Side-chain edits in a minibinder modelled against a DUF6984 protein

The target was a DUF6984 domain-containing protein from Gammaproteobacteria.

Target sequence: MHLLFILEFKHMKDLRSPSQTENAILNILASHEFPGNIEIKNQLNNCKVRTIDKDGSIEIKINADKKRANVKERIPVEAKLETDTYPIYFLLHVIDGYAVELEVYKADSSGYDHINKIENLSKLHVFA

Starting binder sequence: DEEEFREALERIVARFDRRYEYFLESSGGSDPEAAEEVLEELFERYGPQIELAYERYLRKREEEQ

All structures and effects on binding described here were computed, and none was tested by experiment.

The first step, R19H/Y22R, changed the binder's first helix. Arg19 had hydrogen-bonded to target His93 and formed salt bridges with Glu101 and Glu103, while Tyr22 lay against target His93, Ile95, Val100 and Glu101. Grafting the pair onto the starting design improved its predicted grip, and the variant became the reference against which edits were judged. His19 packed against His93 and hydrogen-bonded to Glu103. Arg22 kept the contacts with Ile95 and Val100 and paired with Glu101, suggesting that its long stem and charged tip suited this partly nonpolar, partly acidic patch.

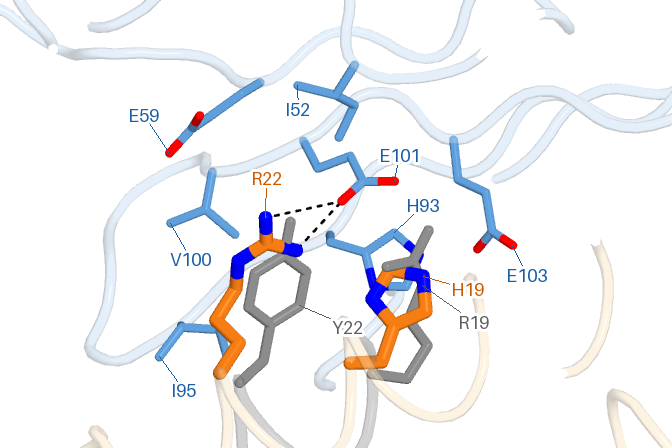
R19H/Y22R near target His93, Ile95, Val100, Glu101 and Glu103, with old side chains gray, new ones orange and target residues blue. These views use one predicted model apiece and draw its polar contacts as dashes; the text goes by what most predictions agree on, which may be fewer bonds.

The second step, H19Q/R22Y/S27E, altered both new residues and the binder's loop residue Ser27, which hydrogen-bonded to target Asp96. After these edits, the binder was expected to bind about as before, and the reference stood. Gln19 hydrogen-bonded to target His93 and Glu101, and Tyr22 traded the Glu101 salt bridge for a hydrogen bond. Glu27 reached target Arg68 but sat near the like-charged Asp96, so gains and losses may have cancelled.

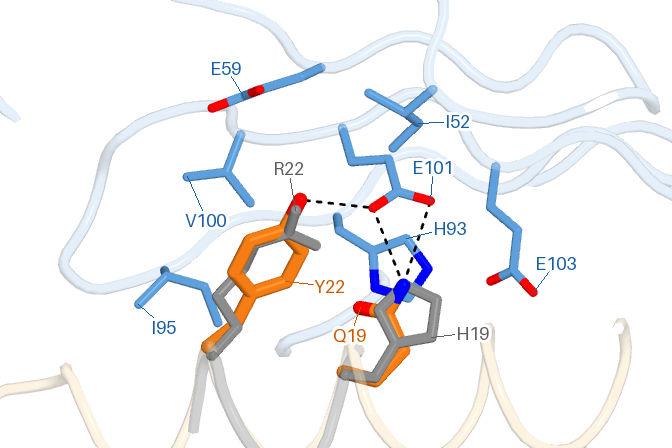
H19Q and R22Y beside target His93, Ile95, Val100, Glu101 and Glu103.

The third step, A8S, concerned a first-helix alanine resting against target Ser109. The variant was predicted to be a better binder and became the reference. Ser8 kept the packing and added a hydrogen bond to the Ser109 backbone, while binder Arg11 regained a salt bridge with target Asp55 lost in the first step. A small hydroxyl probably suited the exposed backbone of this loop.

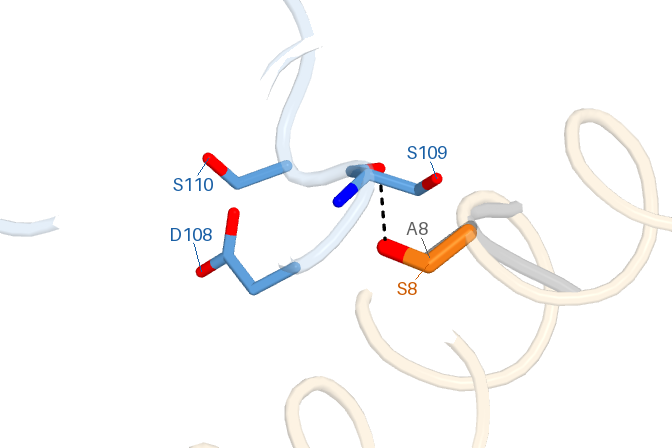
A8S beside target Asp108, Ser109 and Ser110.

In the fourth step, R15E/H19K, binder Arg15 had bridged target Asp55 and Glu103, packed against Tyr105 and hydrogen-bonded to Ser109, and His19 had touched His93 and Glu103. The predicted effect was strongly unfavorable. The binder adopted a different pose, with Lys19 paired with Glu103 and Glu15 only grazing target Arg74 and His93. Placing a negative charge between acidic residues was a likely cause, although it was not tested alone.

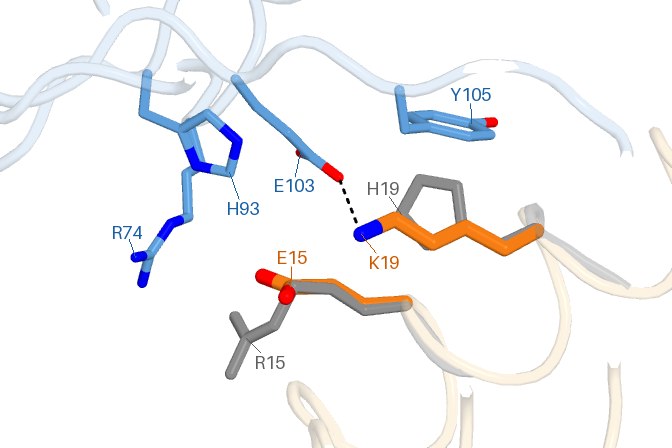
R15E/H19K near target Arg74, His93, Glu103 and Tyr105, with the reference binder superposed on the variant's pose.

The fifth step, R59L, replaced an arginine in the binder's second helix that only brushed target Tyr86. This left the modelled interaction essentially unchanged, and the edit was not kept. Leu59 made no lasting contact, as suited a position at the margin of the interface.

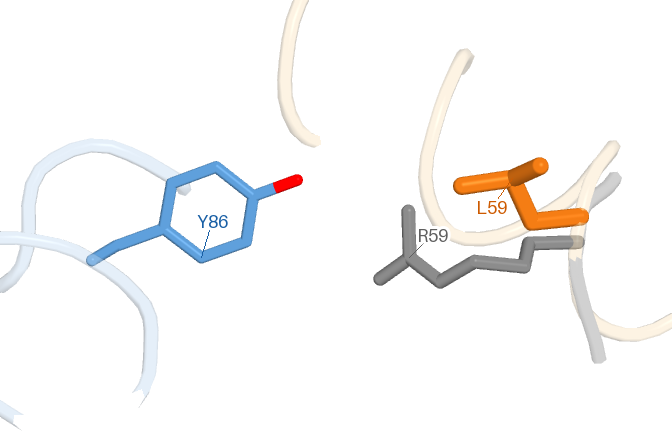
R59L near target Tyr86.

The sixth step was R18N/S27A. Binder Arg18 had packed against target Ile52 and paired with Asp53 and Glu101, while Ser27 hydrogen-bonded to Asp96. Introducing the pair greatly loosened the predicted grip. The pose shifted, Asn18 made only glancing contacts, and Ala27 had no steady partner. Asparagine probably lacked the reach and charge to span the two carboxylates, though losing the loop contact may also have mattered.

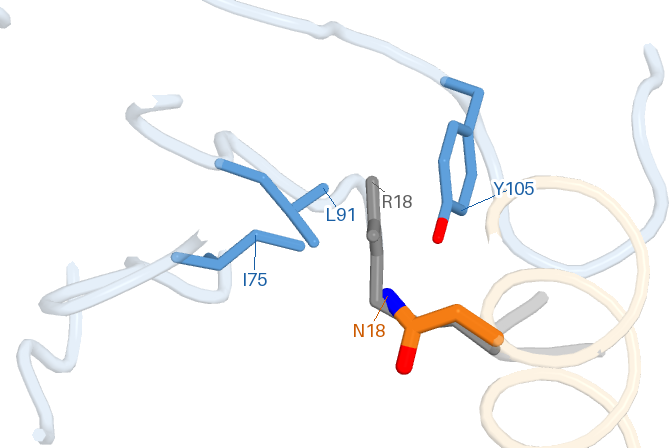
R18N near target Ile75, Leu91 and Tyr105, with the reference binder superposed on the variant's pose.

The seventh step, H19L/A53R, changed the binder histidine lying against target His93 and Glu103 and a second-helix alanine that scarcely reached target Asp108. Afterwards, the binder was expected to bind far more loosely. It could not be placed reliably, so no contacts explained the result. Leucine could not have kept the hydrogen bond to Glu103, but the bulk added at position 53 was also a possible cause.

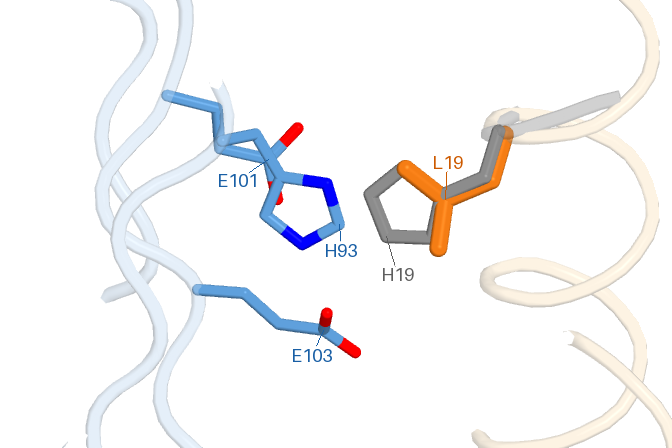
H19L near target His93, Glu101 and Glu103, with the variant superposed on the reference pose.

The eighth step was E41Y/R56H, both in the second helix. Binder Glu41 had paired with target Arg74, and Arg56 had engaged the side chain and backbone of target Asp108 while packing against Ser110. The variant was predicted to be a much worse binder. Tyr41 lay against Arg74 and Ile75, and His56 retained a hydrogen bond to Asp108, but neither formed a salt bridge. Binder Arg11 and Arg15 also lost target Asp55, suggesting a disturbance beyond the edited helix.

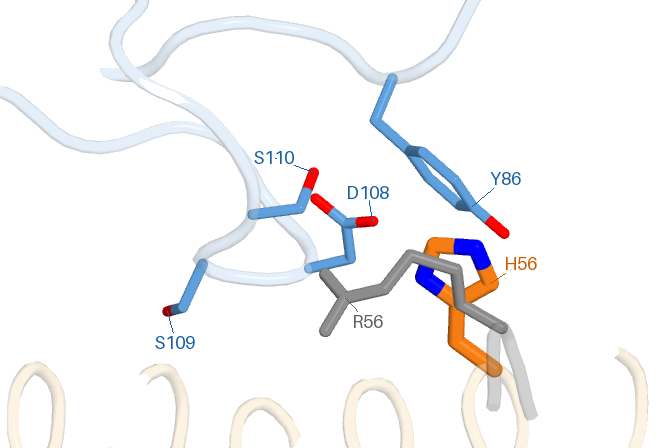
R56H beside target Tyr86, Asp108, Ser109 and Ser110.

The ninth step, R45M/R56E, again replaced binder Arg56, together with Arg45, which packed against target Ile75 and Leu91 and paired with Glu78. The computed effect on binding was unfavorable. Met45 kept only the Ile75 contact, while Glu56 left Asp108 for target Tyr86, plausibly because of charge repulsion. The salt bridges to target Asp55 were again lost.

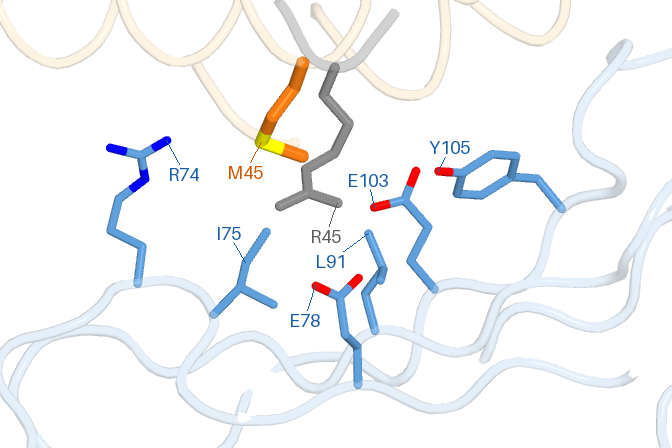
R45M among target Arg74, Ile75, Glu78 and Leu91.

The tenth step, V38A/R45Y, combined another replacement of Arg45 with the shortening of binder Val38, which rested on target Arg74. The pair weakened the predicted interaction. Tyr45 still packed against Ile75 and Leu91 and now hydrogen-bonded to Glu78, but Ala38 fell out of contact, and binder Gln49 lost its hydrogen bond to target Tyr105. Either the lost packing or the bulkier ring could have been responsible.

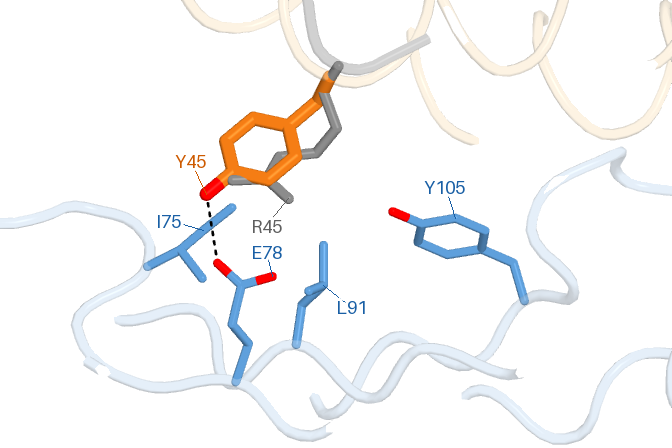
R45Y among target Ile75, Glu78, Leu91 and Tyr105.

The eleventh step applied R56H alone, at the binder's contact with target Asp108 and Ser110. Grafting it onto the reference loosened the modelled grip. His56 hydrogen-bonded to Asp108 and packed against Tyr86, but the salt bridge, backbone hydrogen bond and Ser110 contact were gone. Arginine's length and charge therefore appeared useful here. The loss was smaller than in the eighth step, implying that E41Y had added to the cost there.

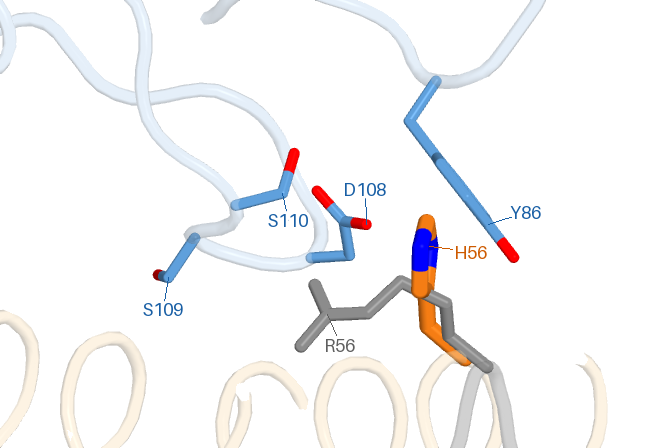
R56H beside target Tyr86, Asp108, Ser109 and Ser110.

The twelfth step was R15E/H19S/E41R. Binder Arg15 had paired with target Asp55 and Glu103, His19 had touched His93 and Glu103, and Glu41 had paired with Arg74. After these edits, predicted binding was far looser, and no dependable pose emerged. Both charge reversals would have set like charges face to face in the reference pose, a likely reason that could not be separated from the loss of the histidine ring.

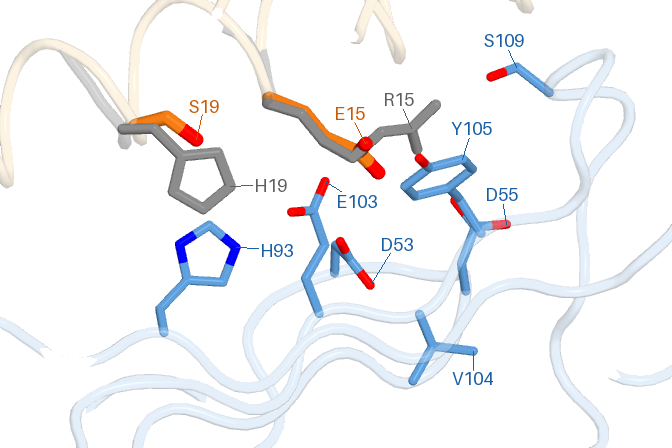
R15E and H19S near target Asp55, His93, Glu103 and Tyr105, with the variant superposed on the reference pose.

The thirteenth step, S8V/H19R/E44R, changed the binder serine bonded to target Ser109, the histidine beside target His93 and Glu103, and a second-helix glutamate with no regular partner. The variant was computed to be a far worse binder. In a different pose, Arg19 paired with Glu103 and lay against Tyr105, while Val8 and Arg44 made no stable contact. Valine could not supply serine's side-chain hydrogen bond, but the contacts did not reveal which edit moved the binder.

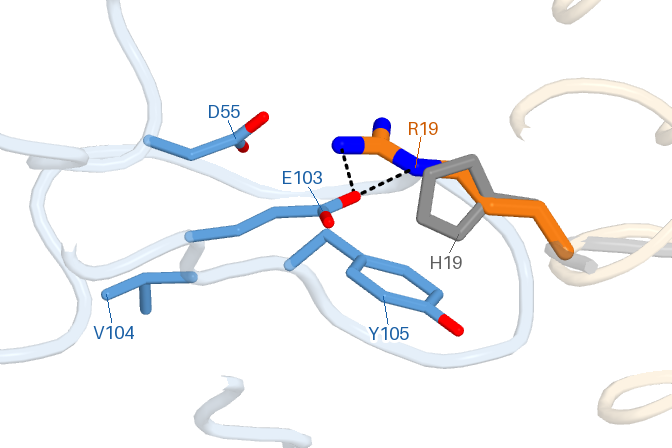
H19R near target Asp55, Glu103 and Tyr105, with the reference binder superposed on the variant's pose.

In the fourteenth step, R18S/Q49Y, binder Arg18 had engaged target Ile52, Asp53 and Glu101, and Gln49 in the second helix had hydrogen-bonded to target Tyr105 and Ser109. The predicted effect was highly unfavorable, and the complex could not be modelled with confidence. As in the sixth step, a short neutral residue at position 18 would have forfeited the salt bridges. Tyr49 may also have crowded Tyr105.

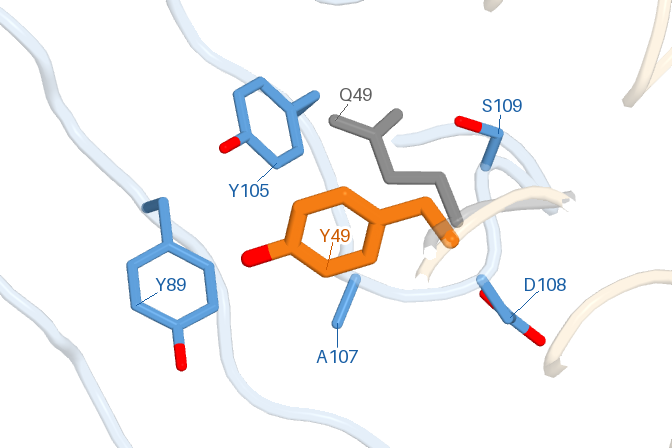
Q49Y near target Tyr105, Ala107, Asp108 and Ser109, with the variant superposed on the reference pose.

The fifteenth step, S27D/R45L, replaced the binder's loop serine at target Asp96 and its arginine at target Ile75, Glu78 and Leu91. Together the edits strengthened the predicted interaction, and both entered the reference. Asp27 kept the backbone hydrogen bond to Asp96, despite their like charges, and formed a salt bridge with target Arg68. Leu45 packed only against Leu91, so the Glu78 salt bridge appeared dispensable. Compact nonpolar packing may have helped, as may the Arg68 pairing, although Glu27 had made that pairing in the second step without a net gain.

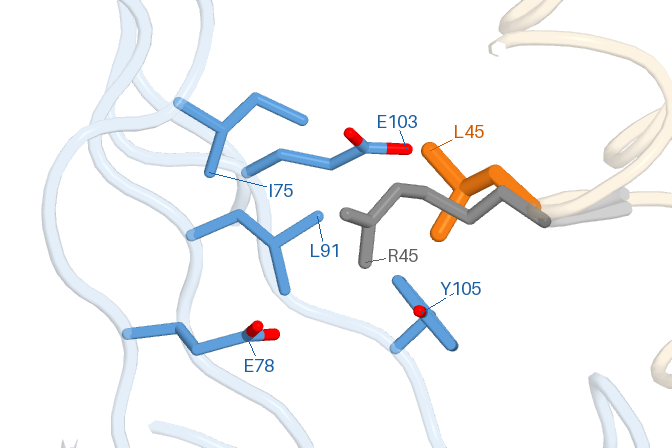
R45L among target Ile75, Glu78, Leu91 and Tyr105.

The sixteenth step was A14E/H19F/E41Q. Binder Ala14 had no steady contact, His19 touched target His93 and Glu103, and Glu41 paired with target Arg74. Grafting these edits onto the reference improved its predicted grip, and all were carried forward. Phe19 packed against Arg74 and His93 and hydrogen-bonded to Arg74 through its backbone. Glu14 only skimmed target Ile52 and Asp53, and Gln41 hardly met Arg74 and Ile75. The phenyl ring, suited to lying against flat histidine and arginine groups, was the likeliest contributor, though it was not isolated.

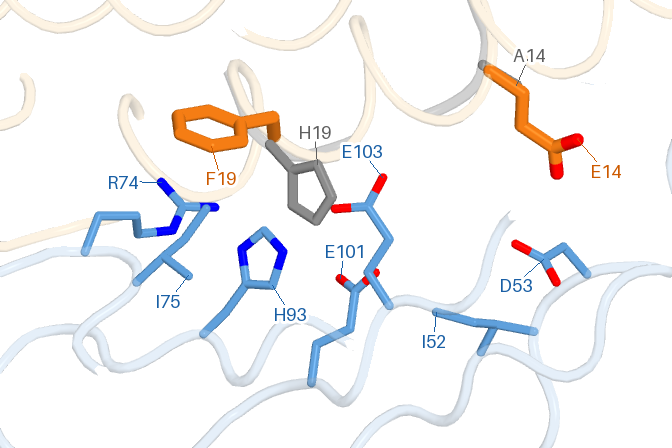
A14E and H19F near target Ile52, Asp53, Arg74 and His93.

The seventeenth step, E4D/F19L, shortened a binder glutamate that lay clear of the target and replaced the ring resting on target Arg74 and His93. After these edits, the binder was expected to bind much more loosely, and the reference was retained. Leu19 touched His93 but lost Arg74, and binder Tyr46 no longer packed against target Glu103. Since Asp4 also lay clear of the target, the result suggested that position 19 benefited from a ring and that hydrophobicity alone was insufficient.

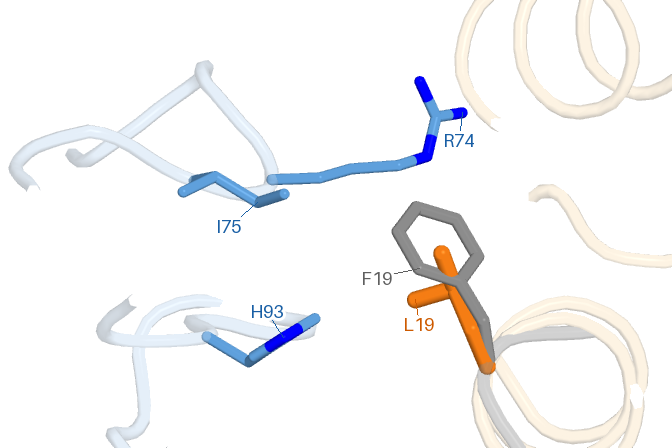
F19L beside target Arg74, Ile75 and His93.

The eighteenth step was R11E/R15Q/L52S. Binder Arg11 had paired with target Asp55, Arg15 had engaged Glu103, Tyr105 and Ser109, and Leu52 in the second helix had packed against target Tyr86, Ala107 and Asp108. The variant was predicted to be a far worse binder and had no reliable pose. Stripping positive charge from an acidic surface and removing nonpolar packing were both plausible causes.

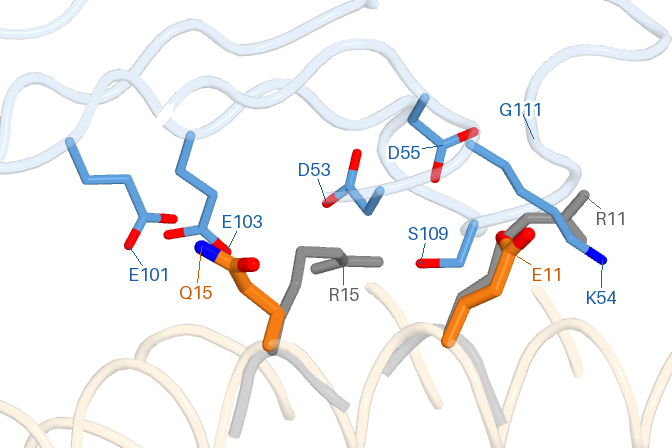
R11E and R15Q near target Asp55, Glu103, Ser109 and Gly111, with the variant superposed on the reference pose.

The best design was thus that of the sixteenth step, carrying A8S/A14E/R19F/Y22R/S27D/E41Q/R45L relative to the start. Its interface was confidently modelled, and it was predicted to bind far better than the starting design.

Final binder sequence: DEEEFRESLERIVERFDRFYERFLESDGGSDPEAAEEVLEQLFELYGPQIELAYERYLRKREEEQ

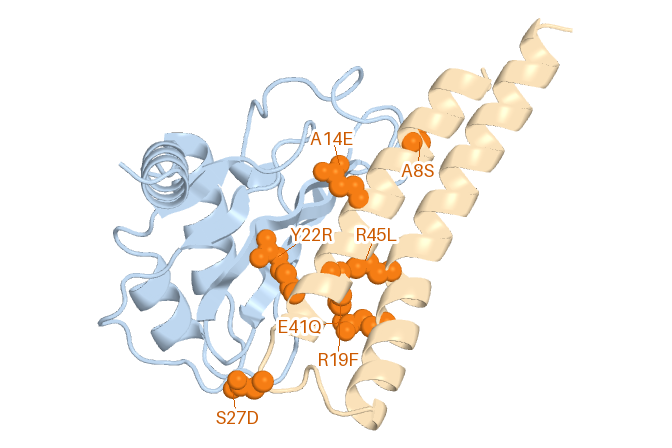
The final complex, with the target pale blue, the binder pale orange and side chains that differ from the start as orange spheres.

Overall, the predictions favored long, positively charged side chains against this largely acidic site. Binder Arg11, Arg15, Arg18 and Arg22 met target Asp55, Glu103, Asp53 and Glu101 along the first helix, and Arg56 held Asp108 from the second. They also favored a small hydroxyl at position 8 for the Ser109 backbone and an aromatic ring at position 19 against His93 and Arg74. Leucines at 45 and 52 covered target Leu91 and the Tyr86/Ala107 patch, while Tyr46 and Gln49 supplied hydrogen bonds to Glu103 and Ser109. Position 27 accepted aspartate and kept its backbone bond to Asp96, although the Arg68 salt bridge did not persist in the final model.

The predictions disfavored acidic or shorter replacements at positions 11, 15, 18 and 56, leucine at 19, and tyrosine or arginine at 41. Of these, only the cost of histidine at 56 was shown by a single edit, and the rest were inferred from combinations.